Client: The residue that stands out at this site is a histidine, the only one there, on helical surface crowded with lysine and arginine. The target is a carbonic anhydrase from Nitrososphaerota, and the sequence may be just one domain of it.

Target sequence: MFGTAISCMDGRIQEPIRRYITERFGLEHVDVITQPGIDGVLAGETTGGKSRIELIKCMLSISVNAHGSSTIVISGHYDCAGHPVSDEQHIHDIKKAVSRVKSWDGMSAIQVIGVWINKDWKVEVVA

The binder is a nanobody, and this is where it starts.

Starting binder sequence: QVQLVESGGGSVQPGGSLRLSCVVSGYTSSVFNVGWFRQVPGKGLEWVSGIFTDDDYTYYADSVKGRFTISQDNAKNTVYLQMNSLKPEDTAMYYCAAESSDDDSNRRFSYWGKGTQVTVSS

Modelled complex:
């Protein structure tokens, strides 16, 4: 069974996010979709965002349609070089990113969850 | 803090049209998505349509695509649902709801209006 992580490329958060998805949902495999500051990209807060969003859509379509993923976790994280904004702005962007992804075609039956990885590198559900 | 008031409901014959309005007031600067939901007696709540307030991106349930149009007038803090080619199965109580970044719950739509009734019958 596959889940999907949409997260920043930051190496510090890869294991926390993978572990959260596999343990919380009992999933064997996690597809990984990354870009720096991906929560800001999906929220529309990043330069060049349209082409980056189209790439994320393409990768997500493969995860959902070819691998059968039905659980998508979008994360932002503390001390993000790709989106250097306040914790509050990150949480705003994560909530908006979740709503945006849920608005895409084919996502009506898909669980989309937004999480914040805090200064202690722990996962907090925020959307 | 955020208040929503629907209006524009009423009775029409099949094939008719209605335009619903949702006035959003209070702490509106953090509202980023406004949606319409409907509830038929004896059935659950059904999402109908939504609009992202910053870029006017609109999206629709399959059951209403091509017949309903959501739009907004930011100067009036109002979201509209233009309902054309109405069918008896569109009969429901219609609610507008908002997502806000200032809401500290984990729920998407935390602010709801009281609803406006739409009845489609001959």
């Amino acid at each position: 069974m596959f889940g999907t992580a949409i997260s920043c490329m930051d190496g510090r958060i890869q294991e926390p996010i993978r572990r959260y998805i596999t343990e919380r949902f009992g999933l064997e495999h996690v597809d990984v979709i990354t870009q720096p500051g991906i929560d800001g990209v999906l929220a529309g807060e990043t330069t060049g965002g349209k082409s980056r969003i189209e790439l994320i859509k393409c990768m997500l379509s493969i995860s959902v349609n070819a691998h059968g993923s039905s659980t998508i976790v979008i994360s932002g994280h503390y001390d993000c070089a790709g989106h250097p904004v306040s914790d509050e702005q990150h949480i705003h962007d994560i909530k908006k990113a979740v709503s945006r992804v849920k608005s895409w075609d084919g996502m009506s039956a898909i669980q989309v969850i937004g999480v914040w990885i805090n200064k202690d590198w722990k996962v907090e559900v925020v959307a | 803090q955020v208040q929503l008031v629907e209006s524009g409901g009423g009775s029409v014959q099949p094939g008719g049209s209605l335009r619903l309005s949702c006035v959003v007031s209070g702490y509106t600067s953090s509202v980023f998505n406004v949606g319409w939901f409907r509830q038929v007696p004896g059935k659950g709540l059904e999402w109908v349509s939504g609009i992202f307030t910053d870029d006017d991106y609109t999206y629709y349930a399959d059951s209403v695509k091509g017949r309903f149009t959501i739009s907004q007038d930011n100067a009036k803090n109002t979201v509209y649902l233009q309902m054309n080619s109405l069918k008896p199965e569109d009969t429901a109580m219609y609610y507008c709801a908002a997502e806000s970044s200032d809401d500290d719950s984990n729920r998407r739509f935390s602010y709801w209006g009281k609803g406006t009734q739409v009845t489609v019958s001959s």

What should I know before we go through the mutations?

Consultant: Everything said here about structure or binding is computed; none of it has been measured. Numbering runs sequentially along each chain, not by an antibody scheme. On the target, the histidine is H92. Near it lie K95, K96, S99, R100, K102 and S103, with acidic E45 and D105 toward the edges and a greasy strand, V125 to A127, close by. The starting design is the first current lead.

Client: What is the expected affinity change for the mutant with F to L at position 32 in CDR1, D to L at 55 in CDR2 and R to S at 108 in CDR3?

Consultant: A large decrease, so the lead stays. In the lead, binder F32 packs against target K95 and K96, D55 forms a salt bridge with R100, and R108 hydrogen-bonds to S99 while packing on S99 and K102. The mutant has no reliable modelled pose, so its new contacts can't be read. Losing both charged side chains probably hurts, but the three mutations can't be separated.

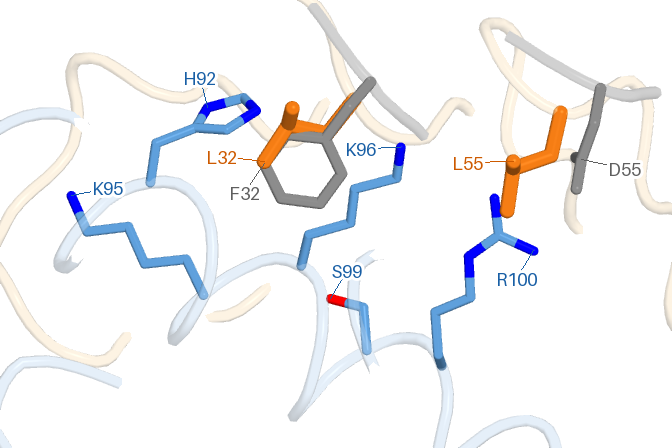
F to L at position 32 and D to L at 55, with the old side chains gray, the new ones orange and target H92, K95, K96, S99 and R100 blue. Dashes in these pictures mark polar contacts in a single prediction; a bond that most other predictions lack is treated as absent in the text.

Client: Is the binder worse than the current lead after D to S at position 55, E to D at 99 and S to Q at 101, the last two in CDR3?

Consultant: Yes, it is predicted to bind far worse, and it is dropped. D55 again gives up its salt bridge with target R100. E99 had a hydrogen bond to S99, and S101 both hydrogen-bonded to and packed on H92. None of these can be traced in the mutant, whose placement is uncertain. Serine's lack of charge at 55 is a likely factor, though not an isolated one.

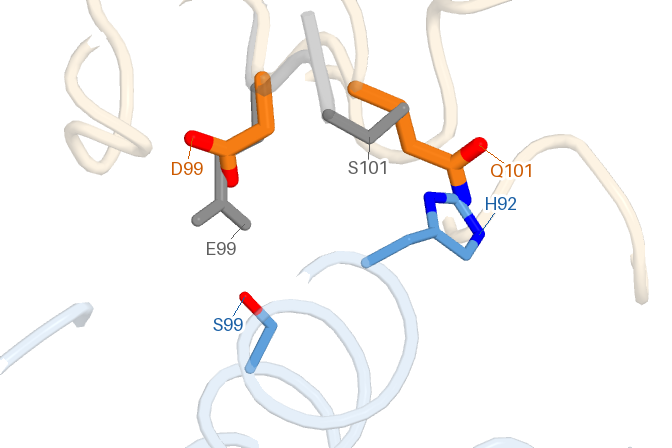
S to Q at position 101 and E to D at 99, laid onto the earlier pose, with target H92 and S99.

Client: What verdict would you give S to D at position 30 in CDR1, D to E at 55 and S to A at 110 in CDR3?

Consultant: Favourable; predicted binding goes up, and this mutant becomes the current lead. E55 now has salt bridges with both K96 and R100 on the target, where D55 had only R100. Positions 30 and 110 have no steady target contact before or after. Elsewhere, binder Y57 gains a hydrogen bond to S103, while D62 sits near the like-charged D105. The longer acid at 55 may explain the gain, but the mutations came together.

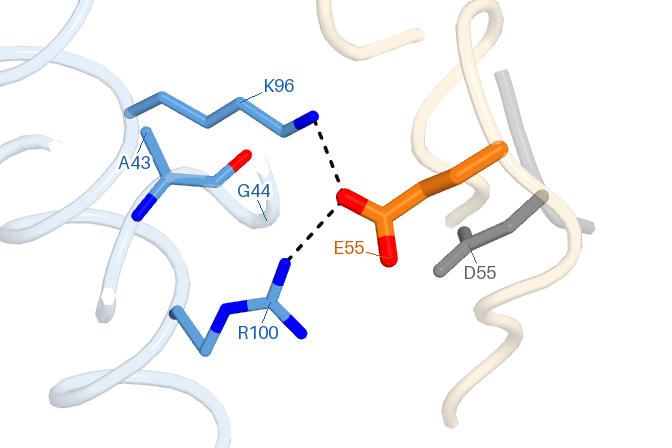
D to E at position 55, with target A43, G44, K96 and R100.

Client: Hey, F to L at position 32, F to L at 52 in CDR2 and S to T at 101: good idea or bad idea for binding?

Consultant: Bad idea; predicted binding drops sharply, and the lead is unchanged. In it, F32 packs on target H92, K95 and K96, F52 packs on K96, S99 and R100, and S101 packs on H92 while its backbone hydrogen-bonds to K95. The model can't settle on a pose for the mutant. Leucine is greasy but has no aromatic ring, which may matter beside these cationic side chains.

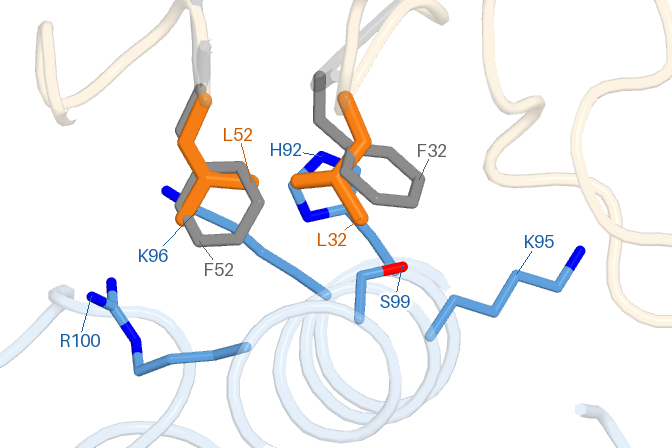
F to L at positions 52 and 32, laid onto the earlier pose, with target H92, K95, K96, S99 and R100.

Client: Is the mutant with only E to L at position 55 predicted to bind the target more strongly?

Consultant: No, it appears to bind much more weakly, and it is not kept. Here the mutation stands alone, so the loss belongs to position 55. E55 bridges target K96 and R100; uncharged leucine can do neither, which is the likely reason. No dependable pose emerges for the mutant.

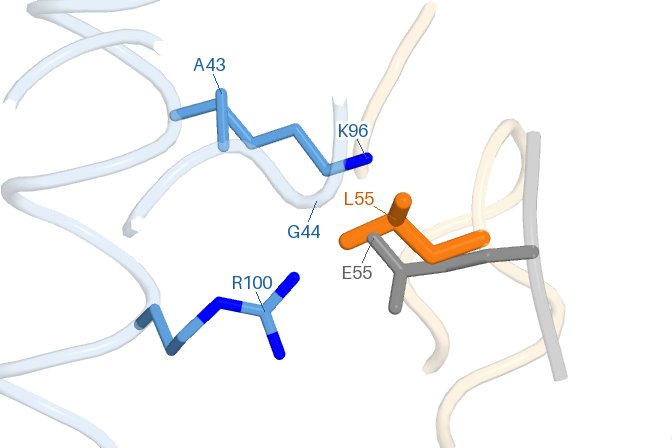
E to L at position 55, laid onto the earlier pose, with target A43, G44, K96 and R100.

Client: What is the expected affinity change for N to L at position 33 in CDR1, again on its own?

Consultant: A large decrease, so the lead holds. That is striking, because N33 only grazes target S99. The mutant's pose is not trustworthy, so the contacts give little explanation. One possibility is that a greasy side chain suits this polar spot poorly.

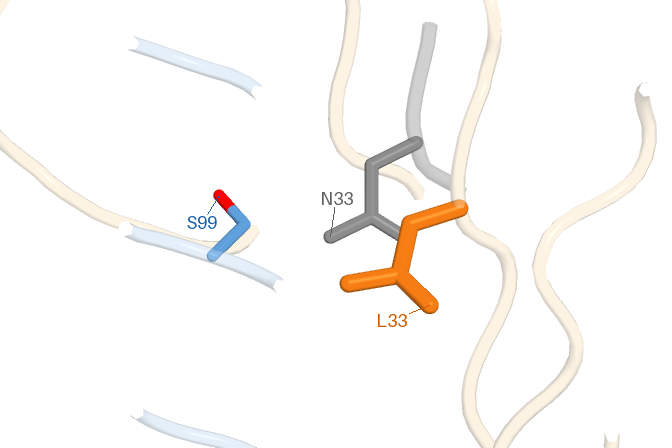
N to L at position 33, with target S99.

Client: Is the binder worse than the current lead after R to L at position 108?

Consultant: Yes, it is predicted to bind far worse, and the lead stands. R108 hydrogen-bonds to target S99 and packs on S99 and K102. Leucine's side chain can pack but can't hydrogen-bond, a plausible cause of the loss. As a lone mutation, it ties the drop to position 108, even though the mutant's own pose is unclear.

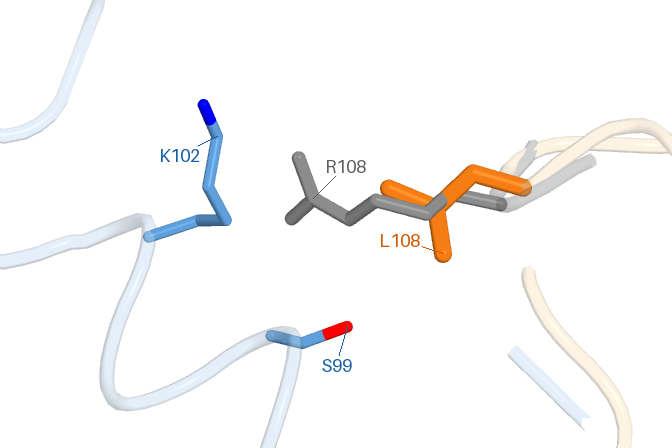
R to L at position 108, laid onto the earlier pose, with target S99 and K102.

Client: What verdict would you give N to L at position 33, S to W at 101 and D to N at 103 in CDR3?

Consultant: Unfavourable; predicted binding goes down by a wide margin, and the mutant is set aside. N to L at 33 already failed alone in this same lead, so it could account for the result. S101 packs on target H92, and the backbones of both S101 and D103 hydrogen-bond to K95. With no firm pose to inspect, the effects of W101 and N103 stay unknown.

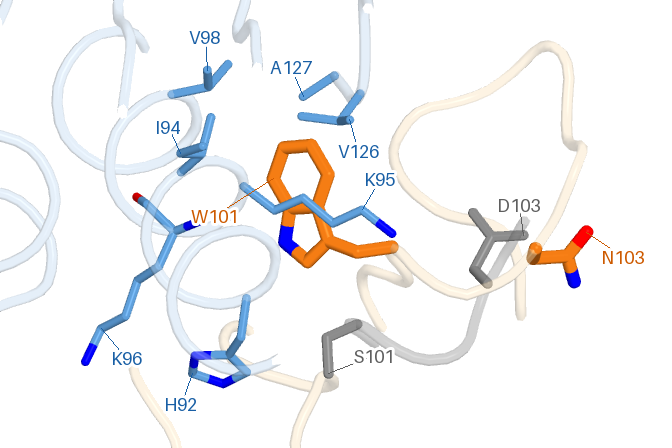
S to W at position 101 and D to N at 103, laid onto the earlier pose, with target H92, I94, K95, K96, V98, V126 and A127.

Client: Hey, D to Y at position 54, Y to N at 59, both in CDR2, and R to H at 108: good idea or bad idea?

Consultant: Bad idea; binding is predicted to fall steeply, and the lead remains. D54 has a salt bridge with target K96, though it also sits near like-charged E45. Y59 packs on S103, and R108 holds S99 and K102 as before. The mutant's contacts can't be resolved. Tyrosine can't replace the acid's charge at 54, a likely but unproven contributor.

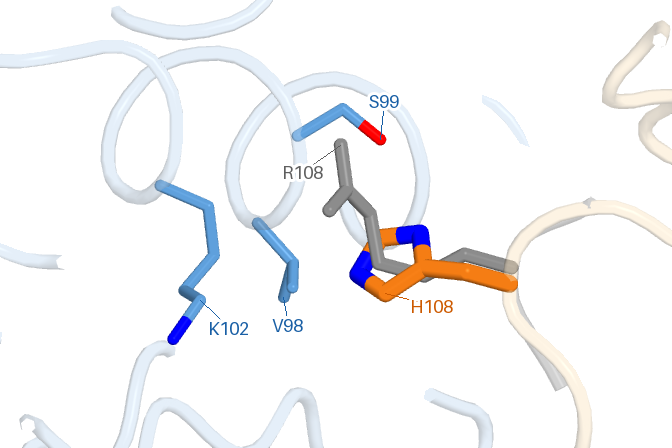
R to H at position 108, laid onto the earlier pose, with target V98, S99 and K102.

Client: Is the mutant with D to E at position 30, F to P at 52 and Y to D at 57 in CDR2 predicted to bind more strongly?

Consultant: No, it appears to bind far more weakly, and it goes no further. D30 has no steady target contact to lose. F52 packs on target K96, S99 and R100, and Y57 hydrogen-bonds to S103. Proline brings no aromatic ring to position 52, which probably costs packing, but the mutations are not separated and the pose is unsure.

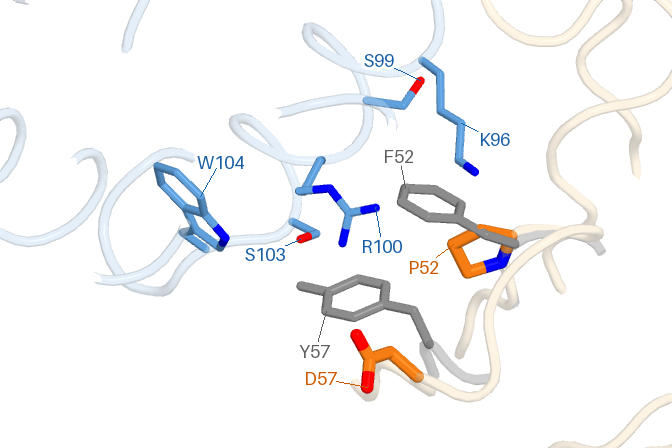
F to P at position 52 and Y to D at 57, laid onto the earlier pose, with target K96, S99, R100, S103 and W104.

Client: What is the expected affinity change for F to V at position 32, N to S at 33 and F to L at 52?

Consultant: A large decrease, and the lead is kept. Both phenylalanines are replaced: F32 packs on target H92, K95 and K96, and F52 on K96, S99 and R100. N33 merely grazes S99. Losing two aromatic rings is the likeliest cause, though S33 can't be judged separately and no convincing pose is available.

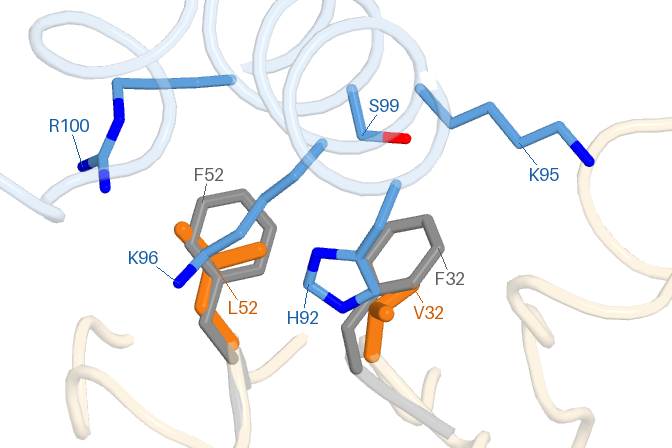
F to L at position 52 and F to V at 32, laid onto the earlier pose, with target H92, K95, K96, S99 and R100.

Client: Is the binder worse than the current lead after D to S at position 103 alone?

Consultant: No, it is predicted to bind better, and it becomes the current lead. The backbone at 103 hydrogen-bonds to target K95 both before and after, so that contact survives the change of side chain. The listed contacts don't explain the improvement.

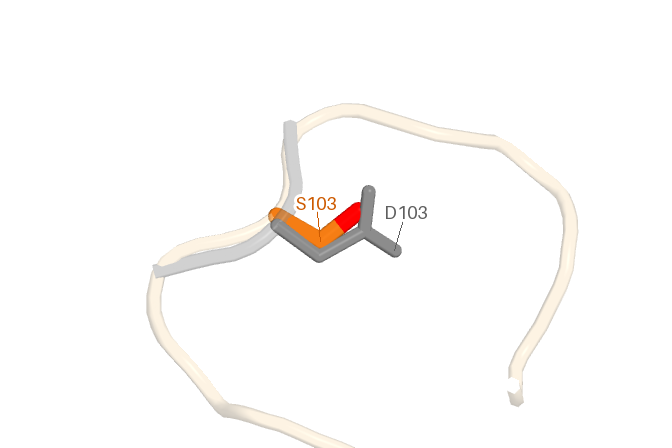
D to S at position 103, where no target residue is close enough to be drawn.

Client: What verdict would you give E to I at position 55, S to W at 101 and R to Y at 108?

Consultant: Unfavourable; predicted binding goes down heavily, and the lead stays. At stake are E55's salt bridges with target K96 and R100, S101's contacts with H92 and K95, and R108's with S99 and K102. Isoleucine, like leucine, has no charge to offer at 55, a probable part of the loss. The rest can't be apportioned, since the mutant lacks a credible pose.

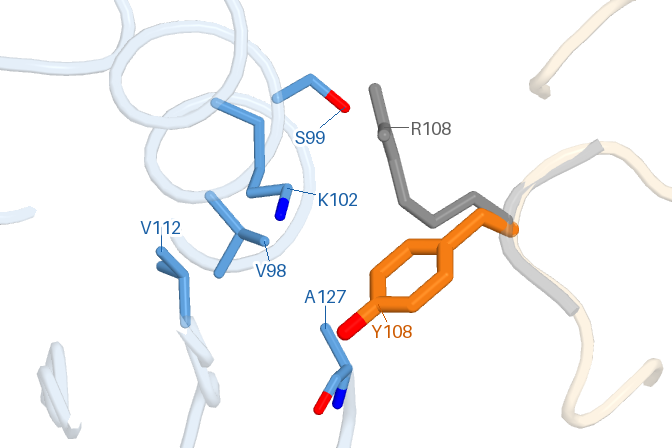
R to Y at position 108, laid onto the earlier pose, with target V98, S99, K102, V112 and A127.

Client: Hey, N to G at position 33, by itself: good idea or bad idea?

Consultant: Good idea; predicted affinity rises, and this is the new current lead. The slight touch on target S99 disappears, but the side chain of R108 gains a hydrogen bond to the backbone of S99. Glycine has almost no side chain, so it may leave more room here.

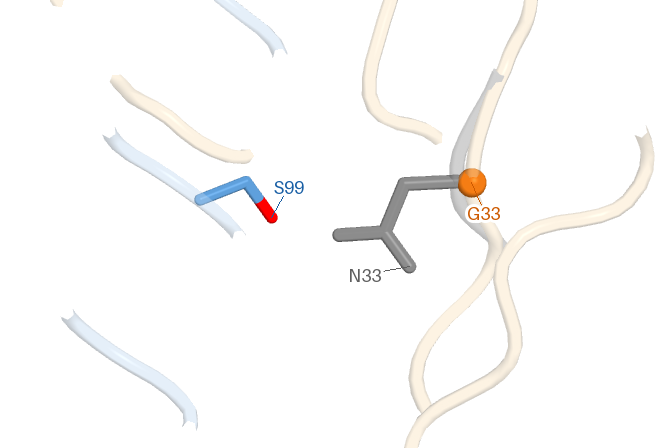
N to G at position 33, with target S99.

Client: Is Y to R at position 59 predicted to bind the target more strongly?

Consultant: No, it appears to bind more weakly, and the lead is unchanged. Yet R59 still packs on target S103, hydrogen-bonds to its backbone and adds a salt bridge with D105. Meanwhile R108 loses its hydrogen bond to the backbone of S99, and Y57 swaps packing on S103 for packing on R100 and a hydrogen bond to W104. The gains perhaps don't repay what is disturbed.

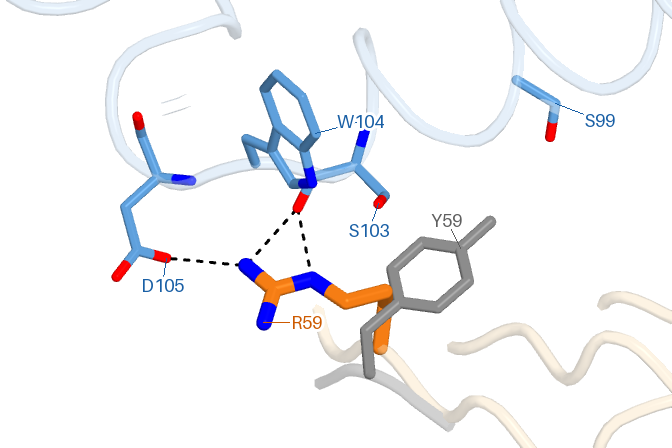
Y to R at position 59, with target S99, S103, W104 and D105.

Client: What is the expected affinity change for F to N at position 32, E to D at 55 and Y to F at 57?

Consultant: A large decrease, so the lead remains. F32 now packs on target H92, K95, K96 and S99; E55 bridges K96 and R100; Y57 hydrogen-bonds to and packs on S103. Asparagine is polar and has no ring, a likely weakness at 32. The other two changes may also contribute, and the mutant's pose is too doubtful to say.

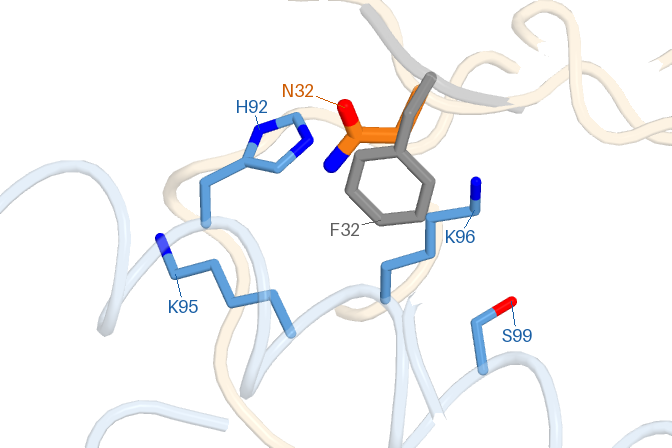
F to N at position 32, laid onto the earlier pose, with target H92, K95, K96 and S99.

Client: Is the binder worse than the current lead after F to Y at positions 32 and 52 and S to N at 100 in CDR3?

Consultant: Yes, it is predicted to bind far worse, and it is rejected. Both rings are retained, so aromaticity alone doesn't seem to be enough. The added polar hydroxyls may not suit the places where F32 and F52 pack on the target helix. S100 only skims K95, and N100's part is unknown, as is the mutant's true placement.

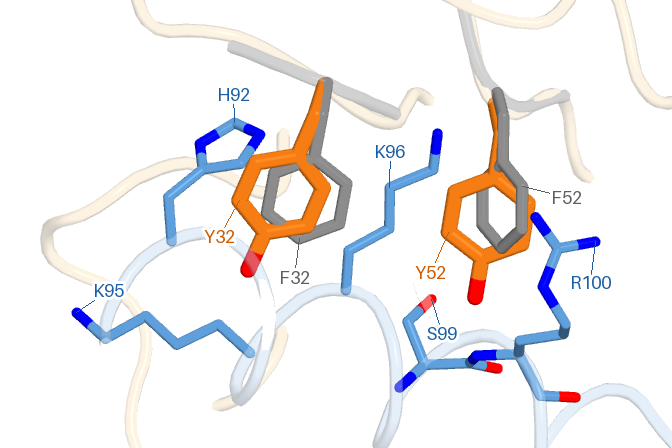
F to Y at positions 52 and 32, laid onto the earlier pose, with target H92, K95, K96, S99 and R100.

Client: What verdict would you give Y to I at position 59?

Consultant: Unfavourable; predicted binding goes down, and the lead is retained. I59 still packs on target S103, and binder S105 gains packing on V126, but Y57 no longer packs on S103. Isoleucine lacks tyrosine's ring, which may be why the neighbouring contact slips.

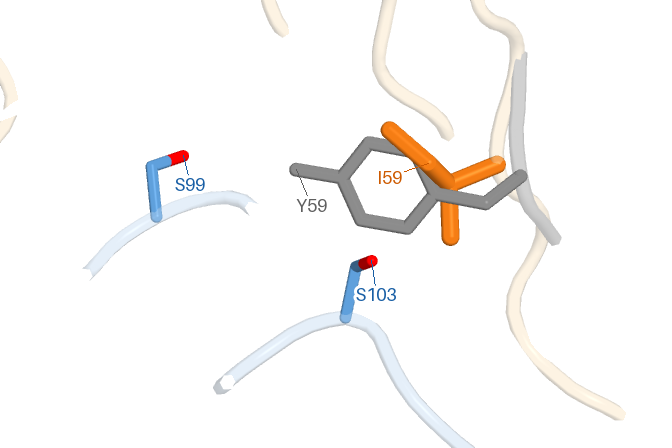
Y to I at position 59, with target S99 and S103.

Client: So which design is the overall best?

Consultant: The lead carrying D30, G33, E55, S103 and A110. It is predicted to bind far better than the start, with moderate confidence in its interface.

Final binder sequence: QVQLVESGGGSVQPGGSLRLSCVVSGYTSDVFGVGWFRQVPGKGLEWVSGIFTDEDYTYYADSVKGRFTISQDNAKNTVYLQMNSLKPEDTAMYYCAAESSDSDSNRRFAYWGKGTQVTVSS

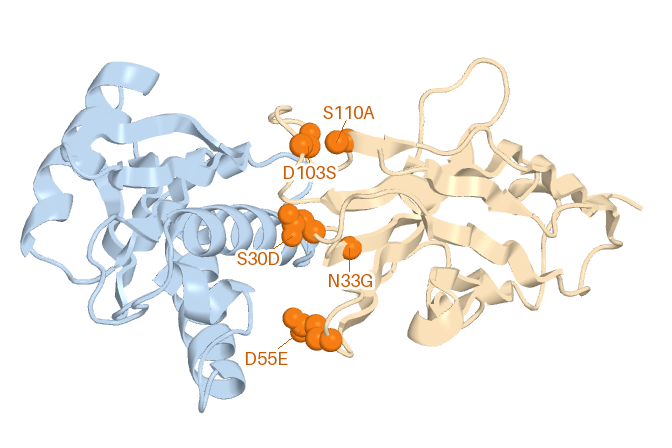
The whole final complex, with the target pale blue, the binder pale orange and the side chains that differ from the start as orange spheres.

Client: What does this target want from a binder?

Consultant: The predictions favor an acid at 55, best supported as glutamate, to pair with target K96 and R100; greasy replacements fail, one of them alone. They favor arginine at 108 for S99 and K102, since leucine alone is costly there. Position 59 favors tyrosine over arginine or isoleucine, each tested singly.

Phenylalanine at 32 and 52 looks right for packing along H92, K95, K96, S99 and R100, but every replacement came in a group, so that lesson is softer. The same caution covers D54 facing K96, Y57 at S103, E99 at S99 and the small S101 beside H92.

At 33, keep the side chain minimal: glycine helps and leucine hurts. At 103, serine is favored over aspartate while the backbone keeps its bond to K95. Above all, avoid trading the charged side chains that face this basic helix for greasy ones, and don't assume that an extra contact means tighter predicted binding.